Side chains at the interface of a minibinder and a cyclophilin-like protein

The starting design is a 67-residue minibinder with three helices. It lays its third helix across strands and neighboring loops of the target, a cyclophilin-like domain-containing protein from Thalassospira marina. All the complexes described here are computer models, and the binding outcomes are predictions drawn from them, not measurements.

Target sequence: MGATVMKVSLLFDDDSVQFALPDNPTARDLLALVPFDVHITDFGQREAIGFLPRPLAVSGPLTKDLSIGDLAYFPKGPYLSVFHNDQRPIIPTSGAIIVGRAICGLKNLAFYDGVSATMMPAVISPKQPSNHRPFAEAV

Starting binder: MIEEIDKEVLKEAVELFLEYFASGKKGREKYEKKIVKFFEKNKLDNLDLVLVYIKSKGIFRIRKLLQ

Predicted structure:
């Protein structure tokens, strides 16, 4: 039984990735932080990483049980990571707090490295039925 | 934080990532295994790995642009 009301979107130029946030204190604090700009960098063609402007509230123990589609918060950084290509990340040593799960657009992360993106509340979702083109026309 | 890594350890870690980037798709699994073992041996954590990766990727790209 999850909370389906909390969502955020990571917005790139023409694409987005949407996440459903579980009901935990860390995910609630992420929602309180949006909107914010974040520099997205690829790591190992398996993860997209973005450093946060401040630490989030920490909830419960860290987990190393991370899967493709998880939005993970690493307190030491602090940074977010999205695993999008391989269930066995090459970063084995510390755990994270799962603060979201991708529900749309995960594959888009494979095409963005070294770019600025914006994390936004879900109410600003660009979607769709697959018609992203409206705000691409605005550029 | 990257400044907290021993200078000699950092130098070797960067060299490993430069080889990783230069190896292309065929060599990446080999160098990933070497990098994981090196970081485990030197007790470096996920943040260290991310920071050294980013630094090394930047160095690699600058060198490639200067070719």

Along helix 3, binder Leu47, Leu49 and Val50 cover a largely hydrophobic patch that includes target Phe43, Ile49, Phe51 and Tyr79. Binder Tyr53 also rests on Phe43, while binder Lys57 hydrogen-bonds to target Thr41 and the Asp42 backbone. Salt bridges join binder Lys57 and Arg61 to target Asp113, binder Asp45 to target Lys76, and binder Glu32, on helix 2, to target Arg46.

Mutations are always in the binder. Each mutant is built on and compared with the template, meaning the best design so far.

The first mutant combines p.Leu47Ile and p.Lys57Phe, and predicted affinity falls sharply. Leucine fits against target Phe51, Lys76, Gly77 and Tyr79, and isoleucine branches differently, while phenylalanine cannot make lysine's polar bonds. Either could matter, but the model cannot place this mutant reliably. The starting design remains the template.

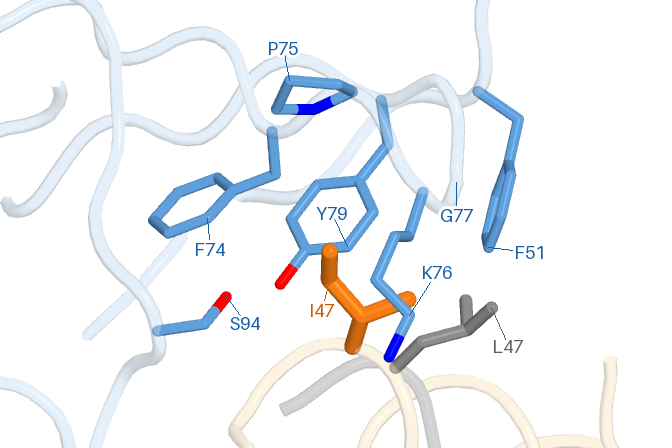
The p.Leu47Ile site near target Phe51, Lys76 and Tyr79, with the old side chain gray, the new one orange and target residues blue. These views use one predicted model apiece and draw its polar contacts as dashes; the discussion ignores those that don't recur across predictions.

Next, p.Glu32Lys with p.Lys57His is predicted to weaken binding greatly. No dependable arrangement emerges, so the explanation is an inference: Lys32 would bring a positive charge toward target Arg46, and the shorter, mostly neutral histidine is a poor partner for target Asp113.

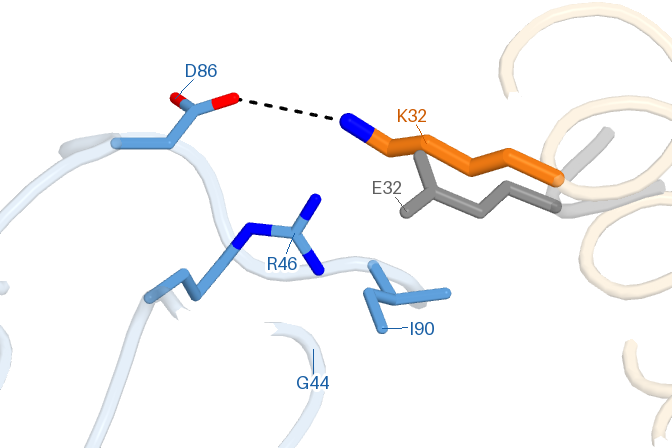
Binder p.Glu32Lys beside target Arg46 and Ile90.

With p.Val9Thr and p.Glu32Phe, predicted affinity rises. Position 9, on helix 1, makes no lasting target contact in either form. Position 32 trades its salt bridge to target Arg46 and its contact with Ile90 for packing against target Phe43 and Arg46. An aromatic ring suits both another ring and the flat face of arginine, making it the likelier contributor. Both mutations enter the template.

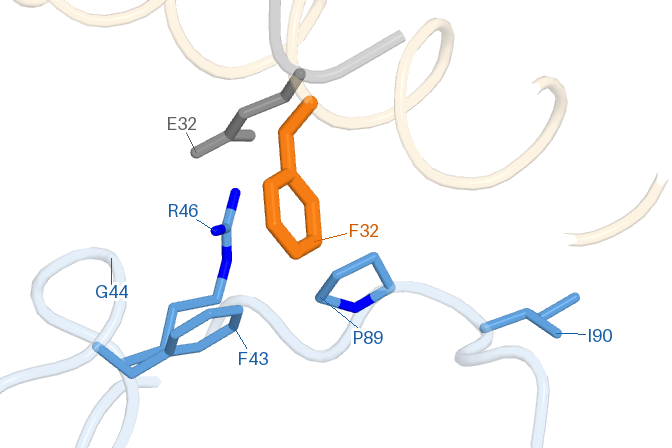
Binder p.Glu32Phe with target Phe43, Gly44 and Arg46.

The pair p.Tyr31Leu and p.Leu49Met is predicted to strengthen binding. Neither residue at 31, on helix 2, holds a target contact, and Met49 lies against target Phe43 as leucine does. Elsewhere, binder Phe32 gains packing with target Gly44, and binder Lys57 with target Asp113. Flexible methionine may let the helices settle, although the two effects cannot be separated. Both are carried forward.

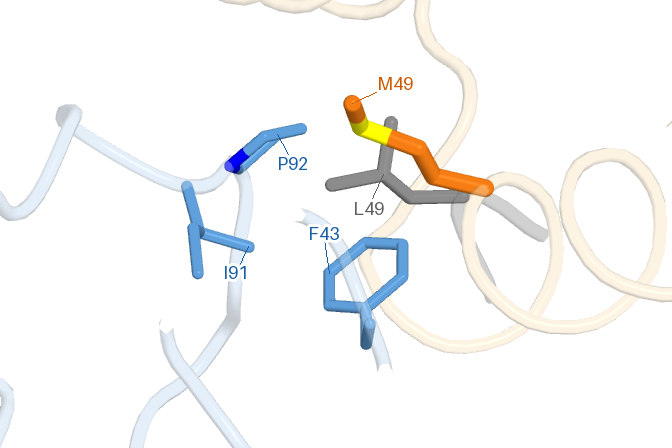
Binder p.Leu49Met near target Phe43, Ile91 and Pro92.

When p.Asp45Asn accompanies p.Val50Phe, the modelled interface deteriorates badly. Neutral Asn45, in the loop before helix 3, loses the salt bridge to target Lys76. Phe50 keeps valine's partners and adds target Thr41, but binder Asn46 loses its contacts with target Phe74, Tyr79 and Pro92. The larger ring may be levering the start of the helix away.

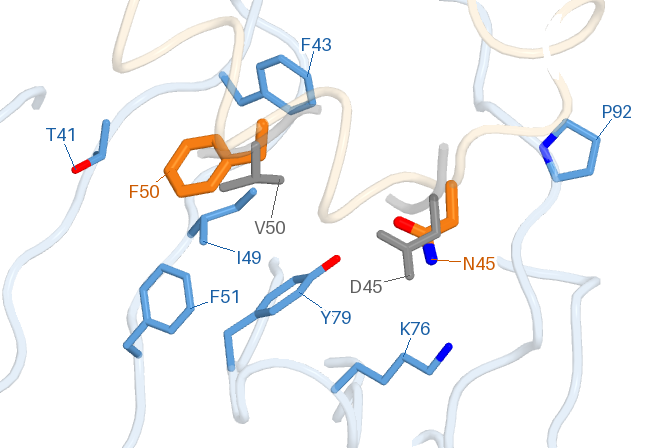
Binder p.Val50Phe and p.Asp45Asn with target Phe43, Ile49, Phe51 and Lys76.

A mutant carrying p.Tyr20Phe and p.Tyr53Leu is less likely to bind, by the model. Phe20 brings helix 1 against target Gly44, and Leu53 touches target Thr41 and Phe43. However, Tyr53's hydrogen bonds to target Asp42 and the Gly44 backbone disappear, and the new nonpolar contacts apparently do not make up for them.

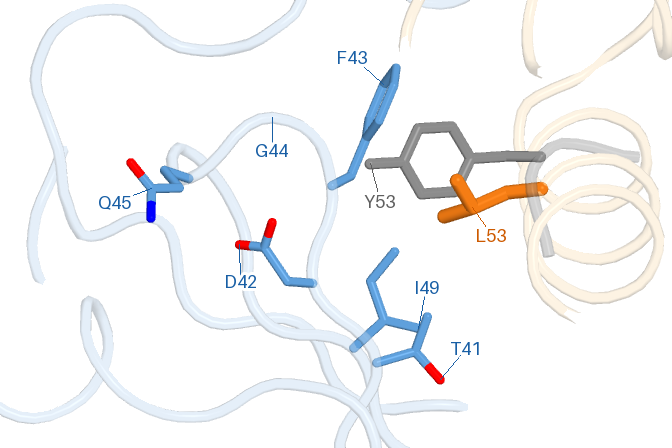
Binder p.Tyr53Leu beside target Thr41, Asp42, Phe43 and Gly44.

Combining p.Asp45Phe with p.Leu51Tyr is predicted to be very harmful. Tyr51, on helix 3, lies against target Phe51 and Tyr79, where leucine only grazes the former. But Phe45 gives up the salt bridge to target Lys76 without finding another partner, and the whole binder sits differently. A local gain in packing need not improve the complex.

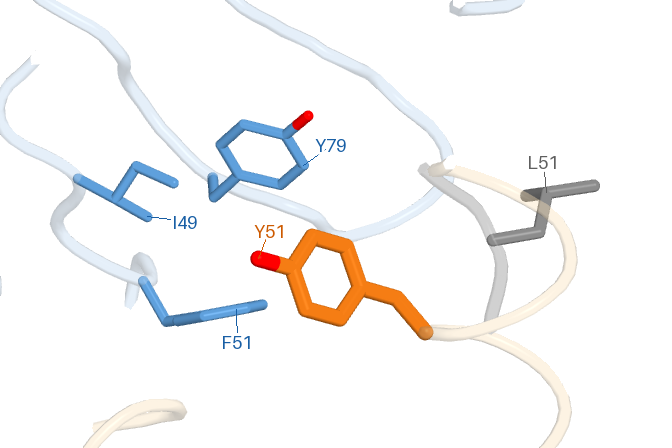
Binder p.Leu51Tyr near target Ile49, Phe51 and Tyr79, with the old binder superimposed on the new pose.

Under p.Phe39Trp and p.Tyr53Thr, predicted affinity falls. The binder shifts position, and Trp39 on helix 2 makes new contacts with target Ile91 and Pro92, including a hydrogen bond to the proline's backbone. Thr53 loses all of tyrosine's contacts with target Asp42, Phe43 and Gly44. As with leucine, the shorter side chain seems unable to replace a hydroxyl-bearing ring.

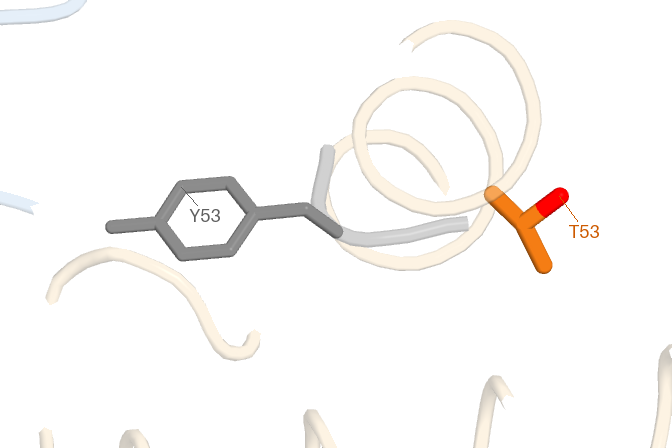
Binder p.Tyr53Thr, with the old binder superimposed on the new pose and no target residue near enough to draw.

With p.Asn46His and p.Leu51Gln, predicted affinity rises sharply. At the start of helix 3, His46 keeps asparagine's contact with target Phe74 and its hydrogen bonds to Tyr79 and the Pro92 backbone. It leaves target Thr93, but hydrogen-bonds to Glu47 and packs against Glu47, Tyr79 and Ile91. The backbone of binder Leu47 also gains a bond to target Tyr79. Gln51 has no persistent target contact, so the likelier cause is histidine, a polar ring in a partly aromatic, partly acidic site. Both mutations join the template.

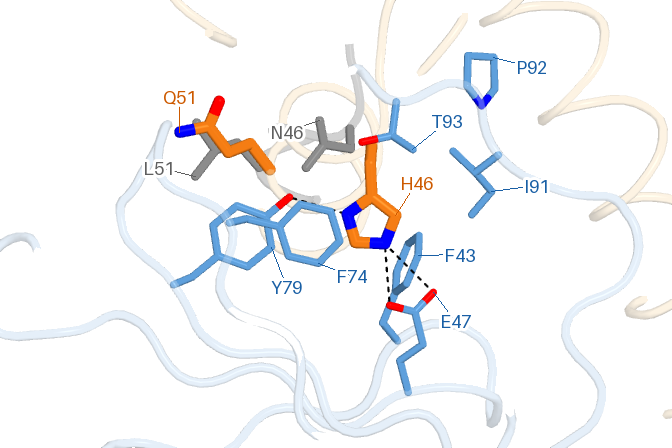
Binder p.Asn46His and p.Leu51Gln with target Glu47, Phe74, Tyr79 and Ile91.

The reversions p.His46Asn and p.Met49Leu are predicted to weaken binding greatly. Leu49 touches target Phe43 and Ile91 just as methionine does. Asn46 returns to target Thr93 and loses Glu47, and the bond from binder Leu47 to target Tyr79 goes too. The contacts point mainly to position 46.

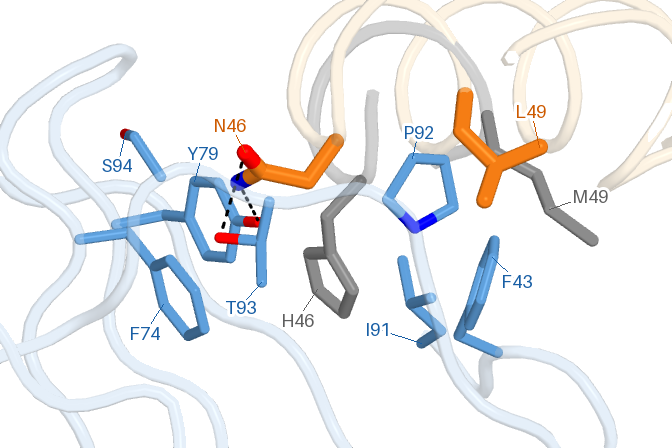
Binder p.His46Asn and p.Met49Leu among target Phe43, Tyr79, Ile91 and Thr93.

Together, p.Phe32Asp and p.Val50Gly make the design far less likely to bind, by the model. Its placement is too uncertain for contacts to be read. In the template, Phe32 covers target Gly44, Arg46, Pro89 and Ile91, and Val50 covers target Phe43, Ile49 and Phe51. Both mutations remove nonpolar surface, and glycine may also loosen helix 3.

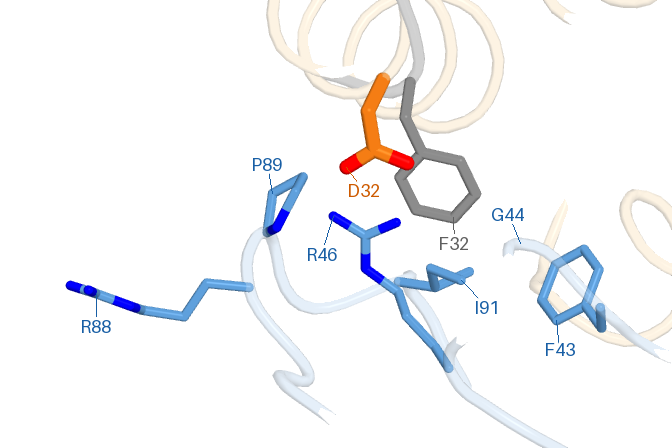
Binder p.Phe32Asp, placed on the earlier design's pose, near target Arg46, Pro89 and Ile91.

For p.His46Thr with p.Met49Phe, predicted affinity falls steeply, and the model finds no convincing complex. Threonine probably cannot span target Glu47 and Tyr79 as histidine does, and rigid phenylalanine may crowd the space by target Phe43 and Ile91.

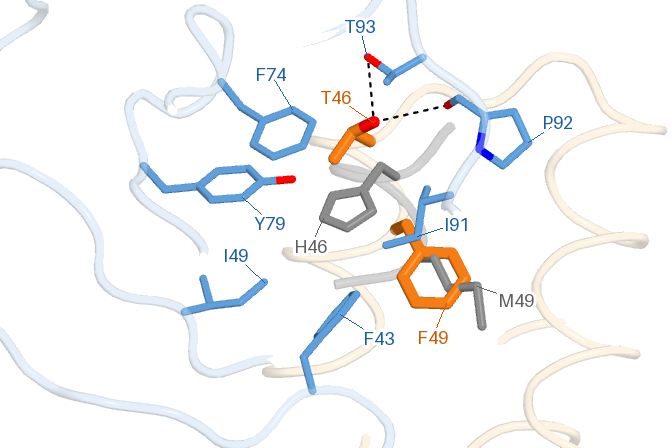
Binder p.His46Thr and p.Met49Phe with target Phe43, Phe74, Tyr79 and Ile91.

The mutations p.Lys33Arg and p.Lys57Asn are predicted to be very harmful. On helix 2, Arg33 loses lysine's contact with target Pro89. Asn57, short and uncharged, engages none of target Thr41, Asp42 and Asp113. Losing that polar network is plausibly the greater cost.

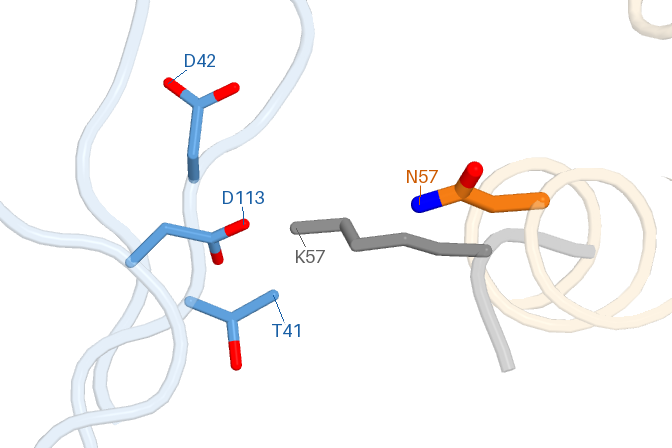
Binder p.Lys57Asn with target Thr41, Asp42 and Asp113.

After p.Glu29Tyr and p.Phe32Glu, both on helix 2, the modelled interface deteriorates markedly. The template's Glu29 already forms a salt bridge with target Arg46. Glu32 takes over that pairing while Tyr29 finds no stable partner, so the ring's packing is lost with little apparent return.

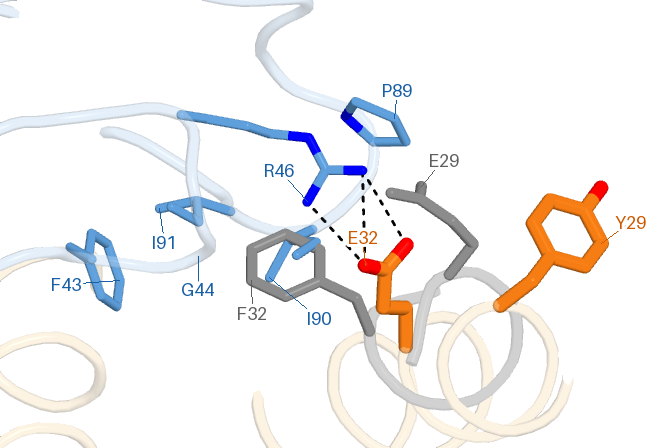
Binder p.Phe32Glu and p.Glu29Tyr near target Arg46, Pro89 and Ile91.

Pairing p.Glu40Met with p.Lys57Gln is predicted to weaken binding substantially. Position 40, on helix 2, touches target Pro92 either way. Gln57 hydrogen-bonds to target Asp113 but lacks the salt bridge and the bonds to Thr41 and Asp42, and binder Tyr53 rearranges its hydrogen bonds. Polarity alone seems insufficient at 57, where lysine offers both reach and charge.

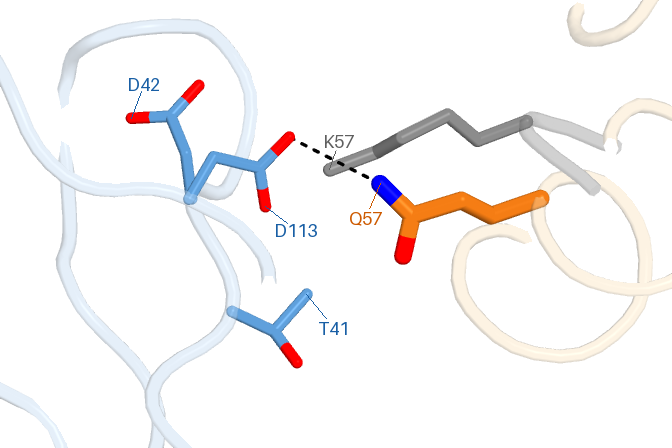
Binder p.Lys57Gln beside target Thr41, Asp42 and Asp113.

With p.Phe32Asp and p.His46Lys, predicted affinity falls. Asp32 forms salt bridges with target Arg46 and Arg88, and Lys46 forms one with target Glu47. Yet Phe32's packing is gone, as is histidine's hold on target Phe74, Tyr79 and Pro92. The charge pairs may cushion the loss, which is smaller than in other mutants that replace either ring.

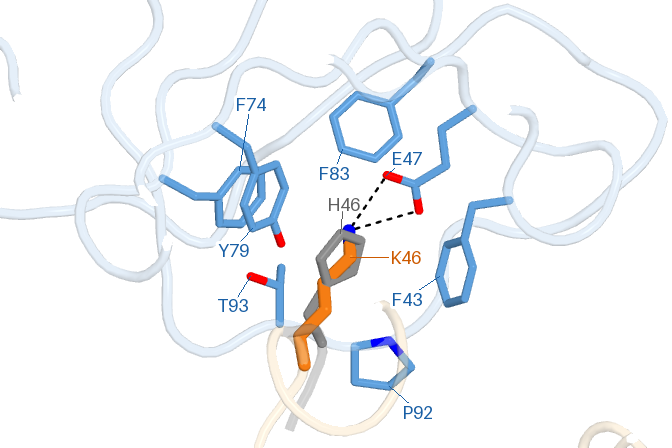
Binder p.His46Lys among target Phe43, Glu47, Tyr79 and Thr93.

The mutant with p.Lys33Leu and p.Leu44Phe is much less likely to bind, by the model. Leu33 leaves target Pro89 and only skims Arg46, while loop position 44 hardly reaches the target in either form. Binder His46 exchanges target Ile91 for Phe43. These modest changes do not readily explain so large a drop.

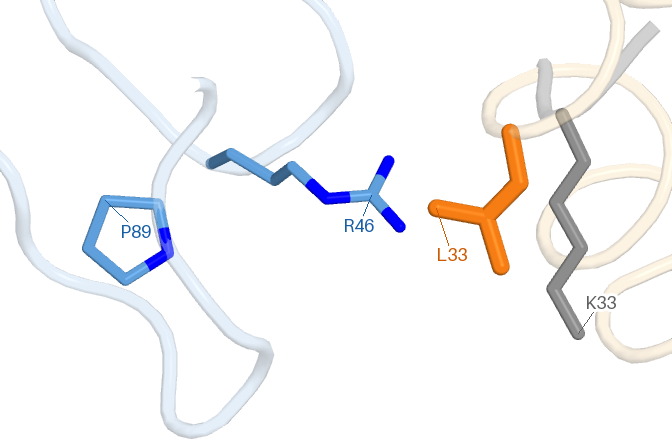
Binder p.Lys33Leu near target Arg46 and Pro89.

Introducing p.Phe32Glu and p.His46Asn is predicted to be severely harmful. Glu32 has only a salt bridge to target Arg46, and Asn46 turns from target Glu47 and Tyr79 to bond with Thr93 and Ser94. These polar links appear to be poor compensation for the packing of two rings.

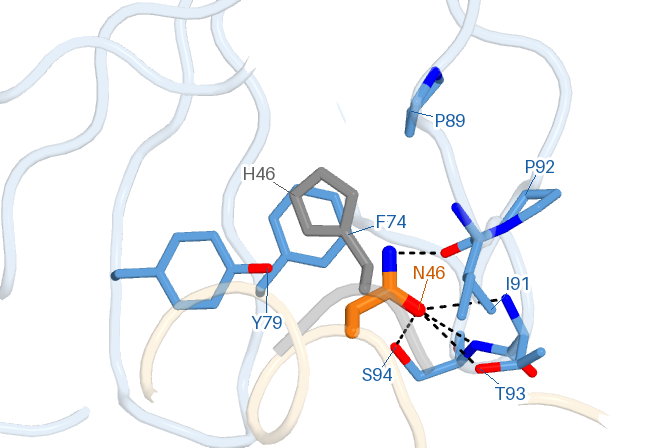
Binder p.His46Asn with target Tyr79, Thr93 and Ser94.

When p.His46Asn comes with p.Leu47Val, predicted affinity falls a long way. Asn46 lacks histidine's hydrogen bonds to target Glu47 and Tyr79. The smaller Val47 touches target Phe74 but loses Phe51 and the backbone bond to Tyr79. Farther along, binder Tyr53 leaves target Gly44, suggesting that the disturbance travels down the helix.

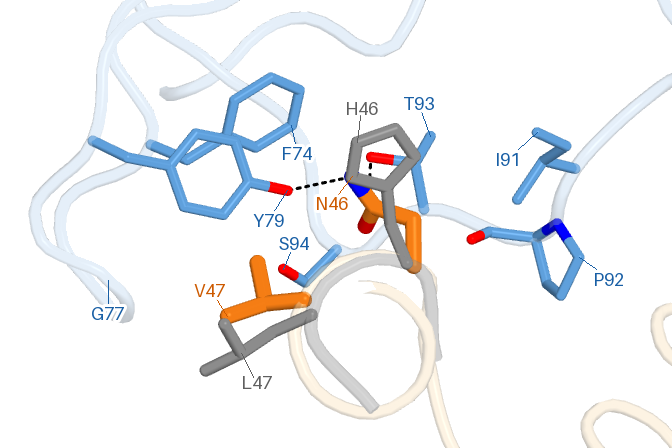
Binder p.His46Asn and p.Leu47Val near target Phe74, Tyr79 and Thr93.

The best design is therefore the template carrying p.Val9Thr, p.Tyr31Leu, p.Glu32Phe, p.Asn46His, p.Leu49Met and p.Leu51Gln. Its interface is modelled with confidence, and its predicted affinity is far above that of the start.

Final binder: MIEEIDKETLKEAVELFLEYFASGKKGREKLFKKIVKFFEKNKLDHLDMVQVYIKSKGIFRIRKLLQ

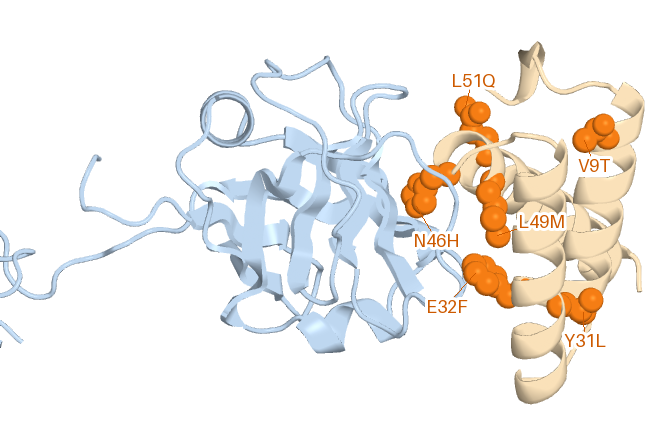
The final complex, with the target pale blue, the binder pale orange and side chains that differ from the start as orange spheres.

Against this target, the predictions favor a helix with a closely fitted hydrophobic middle and specific polar bonds at both ends. Because the mutations come in pairs, the preference at each position is an inference. Binder position 46 favors histidine, which combines ring packing with hydrogen bonds to target Glu47 and Tyr79. Binder Leu47, Met49 and Val50 supply moderately sized nonpolar side chains for the patch around target Phe43 and Phe51. Position 53 favors tyrosine, to reach target Asp42 and Gly44, and position 57 a long, positive lysine, to link target Thr41, Asp42 and Asp113. On helix 2, position 32 favors phenylalanine against target Arg46, Pro89 and Ile91. Around the edge, binder Glu29, Asp45 and Arg61 complement the charges of target Arg46, Lys76 and Asp113, respectively.

The predictions disfavor designs that replace the rings at 32, 46 or 53, even in exchange for salt bridges, that remove the charge at 45 or 57, or that put bulky rings at 49 or 50 or glycine at 50. A new contact is worth judging by what the rest of the interface gives up to make it.